Designing a minibinder against an AraC effector-binding domain

The target is an AraC effector-binding domain-containing protein from Floricoccus, and the sequence used here may represent just one domain of it.

Target sequence: MNYKIINIEEQKFLGKSCGRVNTETDFSIFWMKFYEKNKNYDGITYGVSSDFMDDEFTYMICVPLTEEDRVKDFQPIVVDAATYVIFELVGPVNEAIPSAWGFAMKNFDLAESPNLEVYYSGNRMDVNYKMELWIPIKNKSLYI

The binder is a miniprotein of 78 residues.

Starting binder sequence: EVYDFSFGKVEKLKDGRIRVKAFLPDLNFLNISDEELKKIVDKKELKEAKKVLKEIRKKGKVVKKIIKPYGFPIIEFE

The site combines a helical stretch of the target, including Ile97, Pro98, Trp101, Gly102, Met105 and Lys106, with nearby strand and loop residues such as Phe52, Asp55, Phe57 and Glu112. All structures and binding outcomes below come from computation, not from measurement.

At the start, the binder's fourth strand, from Lys64 to Pro69, runs past target Glu112, Asp55, Phe52, Phe57 and Trp101. Binder Lys21, Phe23, Tyr70, Phe72 and Ile74 meet the helical stretch. Each mutant is made from the best design so far, the incumbent, and compared with it. Substitutions always refer to the binder.

Mutant 1. With Ala22Ser/Arg57Lys/Pro73Gln, predicted affinity increases greatly, and this mutant becomes the incumbent. Strand positions 22 and 73 only graze target Met105, before and after, while helical position 57 makes no lasting target contact. Binder Lys68 even loses its hydrogen bond to the backbone of target Ala111, so the contacts do not explain the gain. Replacing proline restores a backbone NH and may make the fifth strand more regular, but no substitution is tested alone.

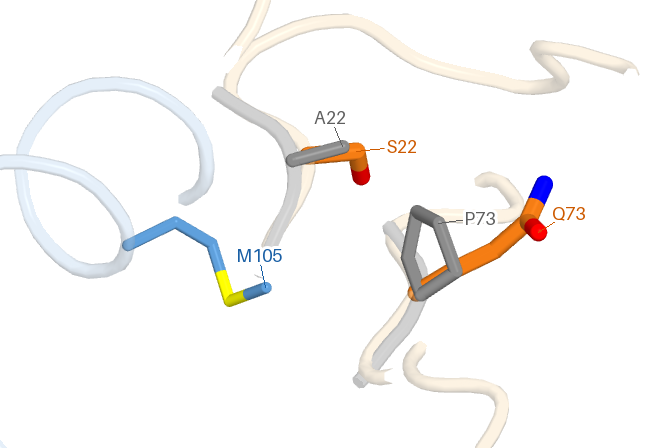
Ala22Ser and Pro73Gln near target Met105, with old side chains in gray, new ones in orange and target residues in blue. Here and below, any dashes link polar atoms that lie close in one sampled model; some don't hold up in repeat predictions, and the text doesn't count them.

Mutant 2. Phe23Asp/Lys65Arg/Ile74Leu is predicted to destabilize the complex severely. The binder can no longer be placed reliably, so we reason from the incumbent's contacts. Its loop residue Phe23 rests against target Met105 and Lys106, Lys65 lies against target Asp55, and Ile74 brushes Met105. Two substitutions are conservative, making the likeliest cause the exchange of an aromatic ring for a short, charged group beside methionine.

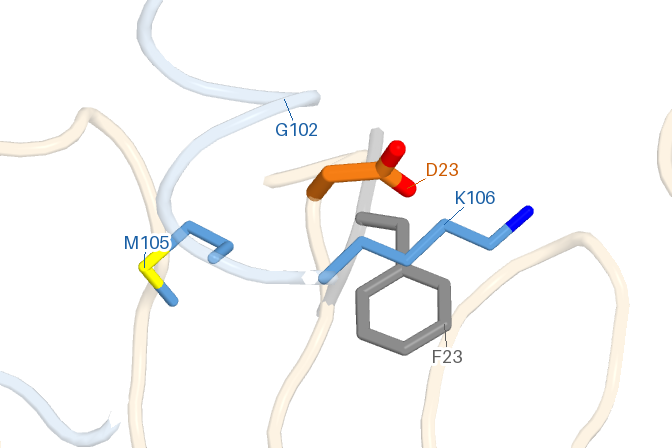
Phe23Asp, overlaid on the earlier design's pose, with target Gly102, Met105 and Lys106.

Mutant 3. For Phe23Tyr/Asp26Tyr/Tyr70Asp, the modelled interface deteriorates sharply, and no dependable binding arrangement emerges. Tyrosine preserves the ring at position 23, and binder Asp26 only skims target Thr23 in the incumbent. Binder Tyr70, however, covers target Ile97 and Pro98 from a loop. Aspartate is a poor match for those nonpolar side chains and is a plausible culprit.

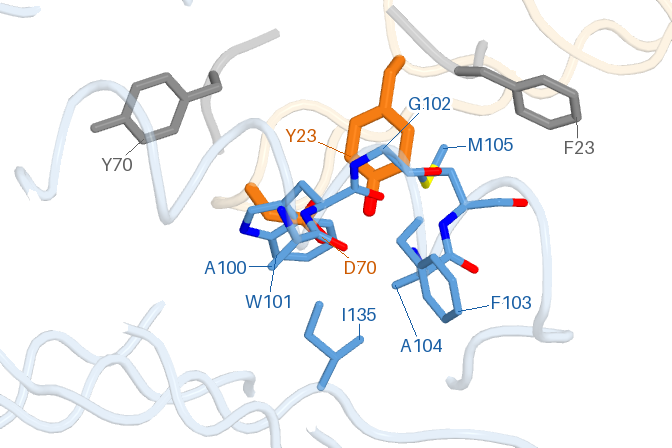
Tyr70Asp and Phe23Tyr, overlaid on the earlier pose, beside target residues Ala100 through Met105.

Mutant 4. Predicted affinity decreases steeply with Asp4Glu/Gly60Lys/Ile66Ser, and the binder's placement becomes uncertain. Of these positions, only Ile66 has a steady target contact, against Phe52. Serine offers that ring much less nonpolar surface. Binder Gly60 could also matter indirectly, since loop glycines often adopt backbone angles that other residues tolerate poorly.

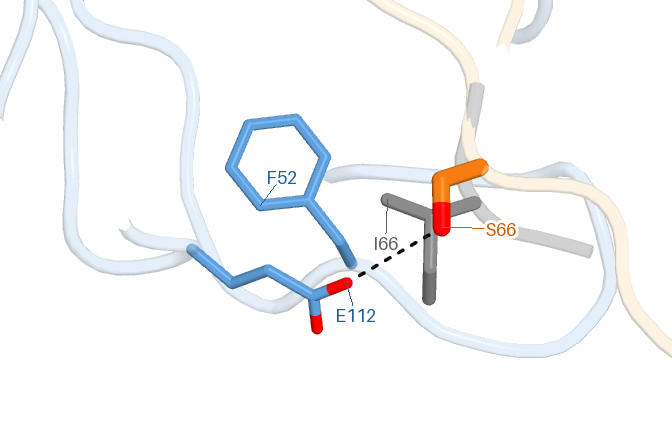
Ile66Ser with target Phe52 and Glu112.

Mutant 5. Ser22Thr/Phe23Tyr/Ile67Leu causes a large decrease in predicted affinity, leaving no trustworthy model of the complex. In the incumbent, Ser22 grazes target Met105, Phe23 meets Met105 and Lys106, and Ile67 leans on target Asp55. All three substitutions are mild, and these contacts give no clear explanation. Leucine lacks isoleucine's beta branch and favors strands less, which may contribute.

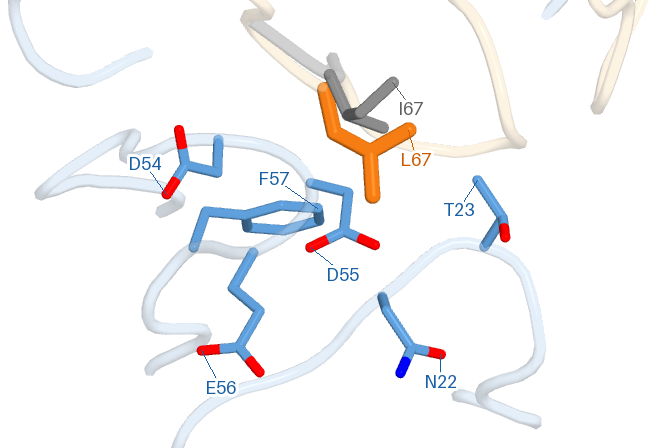
Ile67Leu beside target Thr23, Asp55 and Phe57.

Mutant 6. Ser22Ala/Phe23Tyr/Asn28Asp leaves predicted affinity essentially unchanged, and the incumbent stays. Binder Tyr23 keeps phenylalanine's contacts with target Met105 and Lys106, position 22 remains marginal, and position 28 stays clear of the target. Binder Ile67 picks up a contact with target Thr23. Tyrosine can evidently fit at position 23, which shifts suspicion to the accompanying substitutions in mutants 3 and 5. The return to alanine also suggests that Ser22 is not the main source of mutant 1's gain.

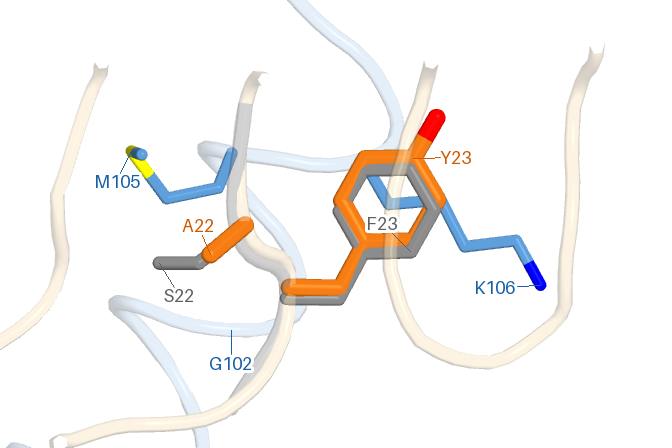
Phe23Tyr and Ser22Ala with target Gly102, Met105 and Lys106.

Mutant 7. The modelled interface deteriorates drastically under Ser22Tyr/Ile66Trp/Phe72Leu, with no convincing placement of the binder. The incumbent's Phe72, on the fifth strand, lies across target Pro98, Trp101, Gly102 and Met105. Glycine leaves a hollow on a helix surface that a flat ring can cover, and leucine may cover it less well. Added bulk at position 66, beside target Phe52, or at position 22 could also be responsible.

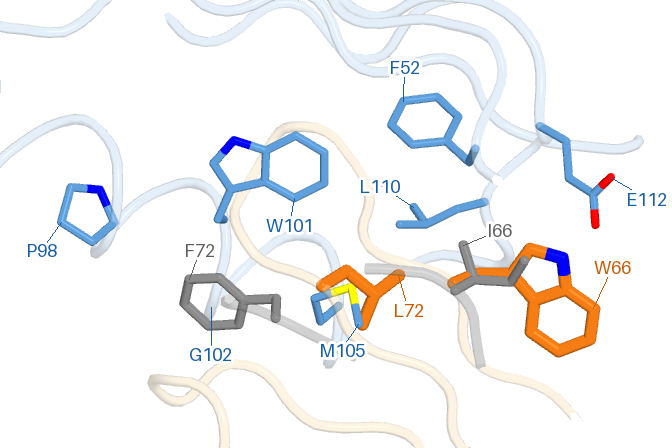
Phe72Leu and Ile66Trp, overlaid on the earlier pose, with target Phe52, Pro98, Trp101, Gly102 and Met105.

Mutant 8. Lys9Arg/Ser22Asn/Leu24Ile is predicted to stabilize the complex, and this mutant takes over as the incumbent. Binder Lys9, on the second strand, has no steady target contact, whereas Arg9 hydrogen-bonds to the backbone of target Lys106. Arginine's reach and multiple donors suit an exposed carbonyl near a helix end. Asn22 still only brushes target Met105, and Ile24, like leucine, makes no lasting contact. Elsewhere, binder Pro25 meets target Pro98, Lys65 forms a salt bridge with target Asp55, and Ile66 touches target Glu112. The arginine is an attractive explanation, but the gain belongs to the whole set.

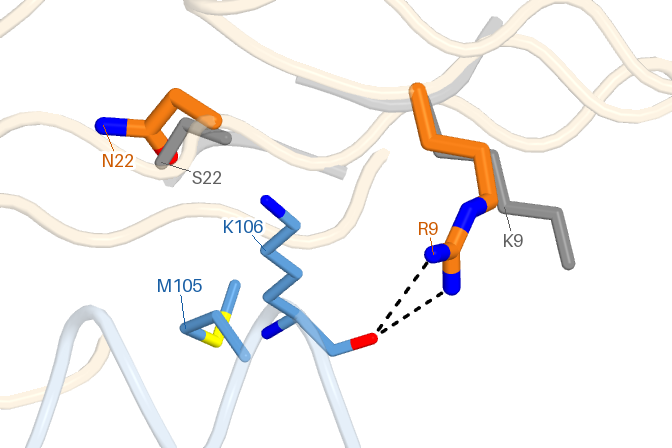
Lys9Arg and Ser22Asn with target Met105 and Lys106.

Mutant 9. With Lys21Thr/Asn22Ser/Lys68Leu, predicted affinity decreases sharply and the binding arrangement is left unresolved. The incumbent's Lys21, on the third strand, touches target Met105 and hydrogen-bonds to the backbone of Met105 and Phe108. Its Lys68 lies along target Phe52 and Trp101 and again bonds to the Ala111 backbone. Each lysine thus supplies both a nonpolar stem and a polar tip. Threonine is probably too short to reproduce this, and leucine has no side-chain donor.

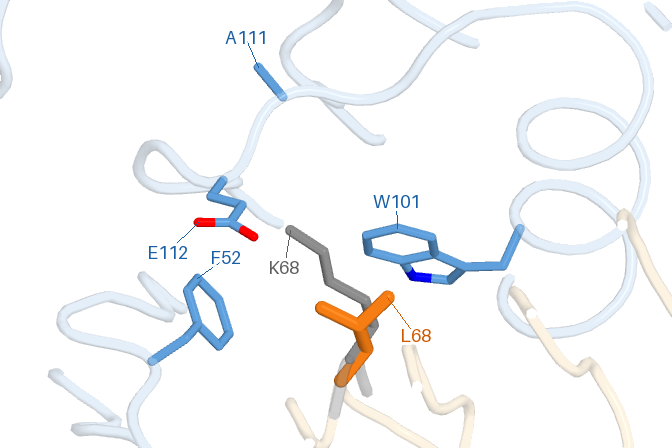
Lys68Leu with target Phe52, Trp101, Ala111 and Glu112.

Mutant 10. Asn22Ser/Ile67Val/Lys68Leu decreases predicted affinity, though less severely. Binder Leu68 retains the contacts with target Phe52 and Trp101 but loses the bond to Ala111. Val67 still touches target Asp55, and Ser22 stays marginal. Binder Pro25 leaves target Pro98, and new contacts do not compensate: Arg9 rests against target Lys106, and Arg19 forms a salt bridge with target Asp109. Because mutant 9 shares two of these substitutions, its much larger loss points to Lys21Thr, although Ile67Val also differs between them.

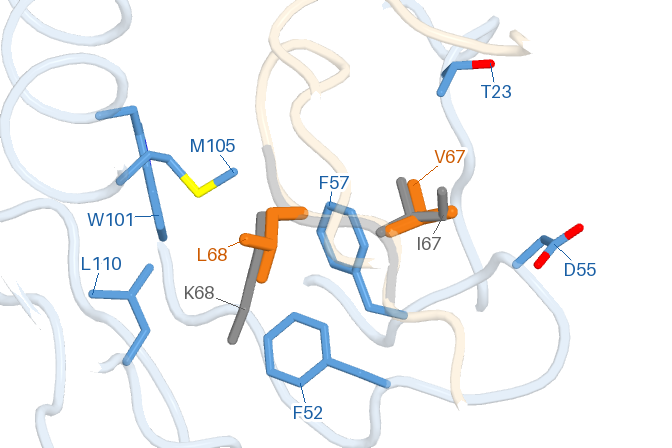
Lys68Leu and Ile67Val with target Phe52, Asp55, Phe57 and Trp101.

Mutant 11. Lys68Glu/Gln73Lys/Ile74Trp is predicted to destabilize the complex strongly, and the binder finds no reliable position. Glutamate at position 68 cannot donate to the target's Ala111 backbone and brings negative charge near target Glu112. Tryptophan may also crowd target Met105, which Ile74 contacts in the incumbent. Position 73 only skims that methionine, making it a less obvious suspect.

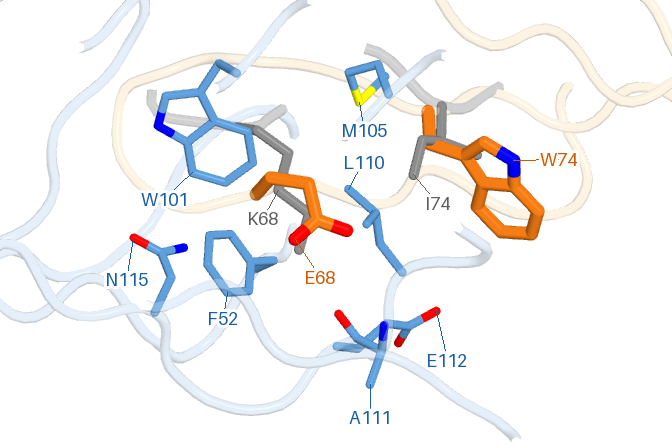
Lys68Glu and Ile74Trp, overlaid on the earlier pose, with target Phe52, Trp101, Met105, Ala111 and Glu112.

Mutant 12. Asn22Asp/Phe23Ile/Lys68Gln brings a steep decrease in predicted affinity, without a credible docked arrangement. Isoleucine is hydrophobic but lacks the flat ring that binder Phe23 presents to target Met105 and Lys106. Glutamine can donate hydrogen bonds, yet it is shorter than lysine and may not reach target Ala111. Either could contribute, as could the new charge at position 22.

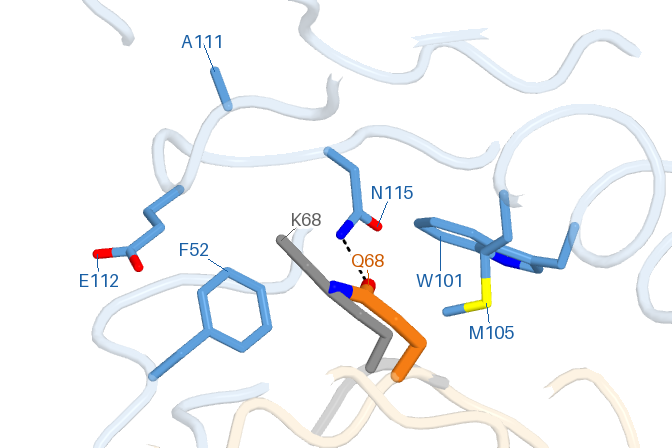
Lys68Gln with target Phe52, Trp101, Met105 and Ala111.

Mutant 13. Under Arg9Asp/Phe23His/Phe72Met, the modelled interface deteriorates greatly, and the binder's position is again uncertain. Aspartate cannot supply arginine's hydrogen bond to the target's Lys106 backbone. Both phenylalanines flanking target Met105 are also replaced, one by a smaller, more polar ring and the other by a flexible chain. Their effects cannot be separated.

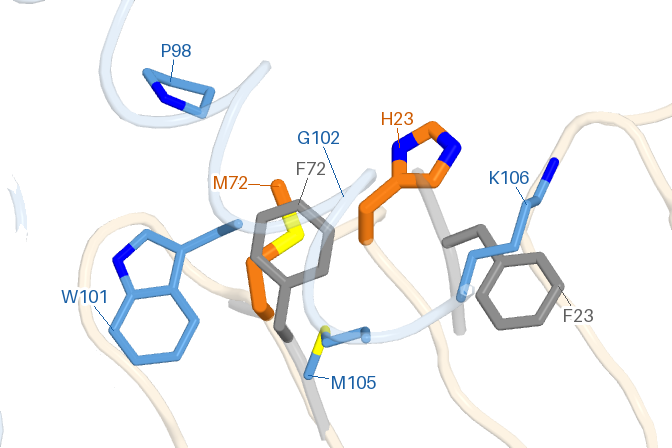
Phe72Met and Phe23His with target Pro98, Trp101, Gly102, Met105 and Lys106.

Mutant 14. Predicted affinity decreases heavily for Pro69Gly/Gly71Asn/Phe72Ile, which yields no well-defined complex. The incumbent's Pro69 nestles against target Phe57 and Trp101, and glycine removes both its nonpolar surface and its rigidity. Binder Gly71 only brushes target Thr23 but may help shape the adjoining loop. Isoleucine at position 72, like leucine and methionine, may fit over target Gly102 less well than a ring, though each comes with other substitutions.

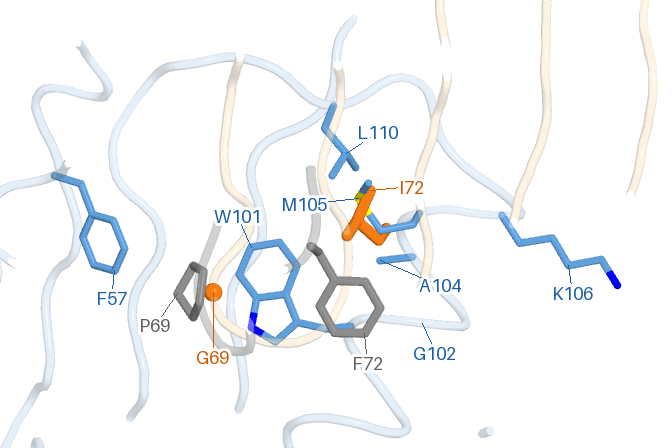
Phe72Ile and Pro69Gly, overlaid on the earlier pose, with target Phe57, Trp101, Gly102 and Met105.

Mutant 15. Arg9Tyr/Phe23Gln/Lys65Asn is predicted to destabilize the complex substantially. Binder Tyr9 touches target Lys106 but loses the backbone hydrogen bond, and Gln23 makes no lasting contact where phenylalanine meets Met105 and Lys106. Asn65 trades a salt bridge with target Asp55 for a hydrogen bond. Binder Pro25 shifts from target Pro98 to Thr23, and Lys64 approaches the like charge of target Lys138. A salt bridge from binder Arg19 to target Asp109 appears, but seemingly cannot offset these changes.

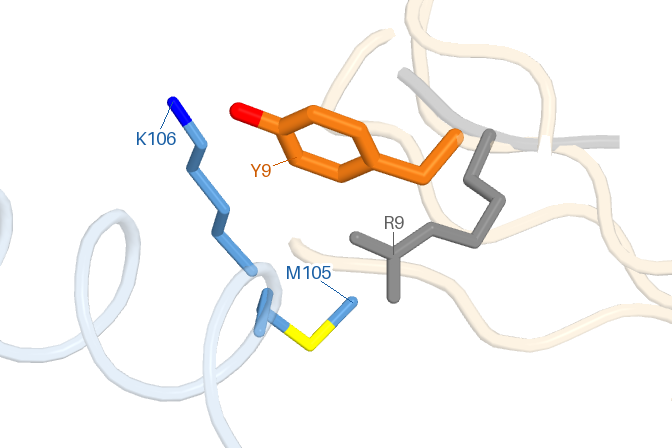
Arg9Tyr with target Met105 and Lys106.

Mutant 16. With Lys64Gly/Lys68Met/Tyr70Phe, the modelled interface deteriorates by a wide margin. Gly64 gives up the salt bridge to target Glu112 and may loosen the strand. Met68 touches target Trp101 and Met105 but loses Phe52 and the Ala111 bond, while binder Ile74 loses its contact with Met105. Phe70 preserves tyrosine's contacts with target Ile97 and Pro98, so the two lysine substitutions are the likelier causes.

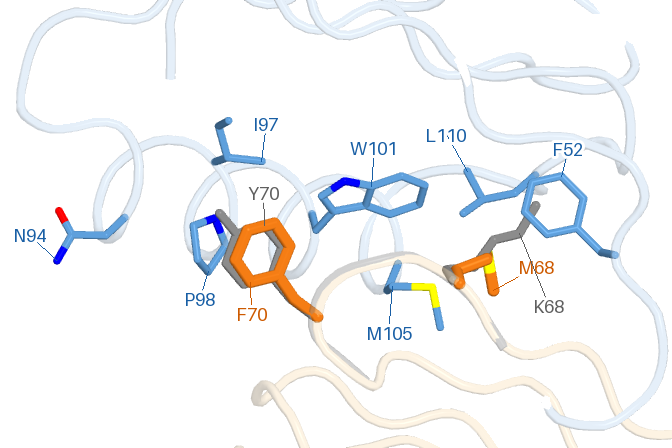
Lys68Met and Tyr70Phe with target Phe52, Ile97, Pro98, Trp101 and Met105.

The best design overall is mutant 8, which differs from the start by Lys9Arg/Ala22Asn/Leu24Ile/Arg57Lys/Pro73Gln. Its interface is modelled with confidence, and its predicted affinity is far higher than that of the starting binder.

Final binder sequence: EVYDFSFGRVEKLKDGRIRVKNFIPDLNFLNISDEELKKIVDKKELKEAKKVLKEIKKKGKVVKKIIKPYGFQIIEFE

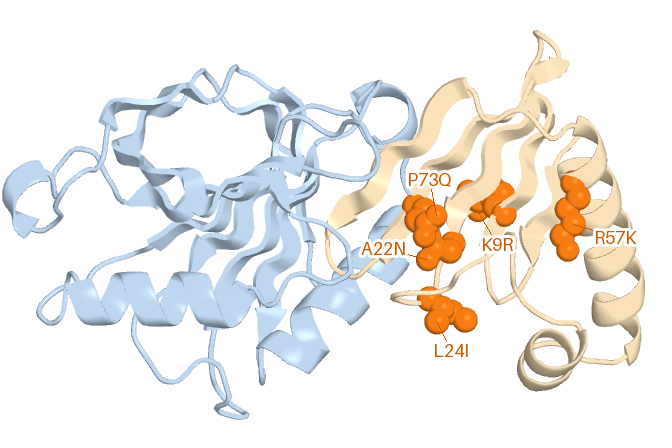
The final complex, with the target in pale blue, the binder in pale orange and side chains that differ from the start as orange spheres.

What does this target want? Since every mutant combines substitutions, preferences at single positions remain inferences. The predictions favor a nonpolar center around target Trp101 and Met105. On the binder, this means phenylalanine at 72, phenylalanine or tyrosine at 23, and a ring at 70 over target Ile97 and Pro98. Pro69 and the isoleucines at 66, 67 and 74 supply compact supporting contacts.

Around that center, the predictions favor long, positively charged side chains. Binder Arg9, Lys21 and Lys68 reach the target's backbone, while Lys64 and Lys65 pair with target Glu112 and Asp55. Position 22 accepts alanine, serine or asparagine, and glutamine at 73 accompanies the largest predicted gain. The modelled results argue against removing the central rings, introducing acids at 9, 23, 68 or 70, and replacing the interface lysines with shorter or purely nonpolar side chains.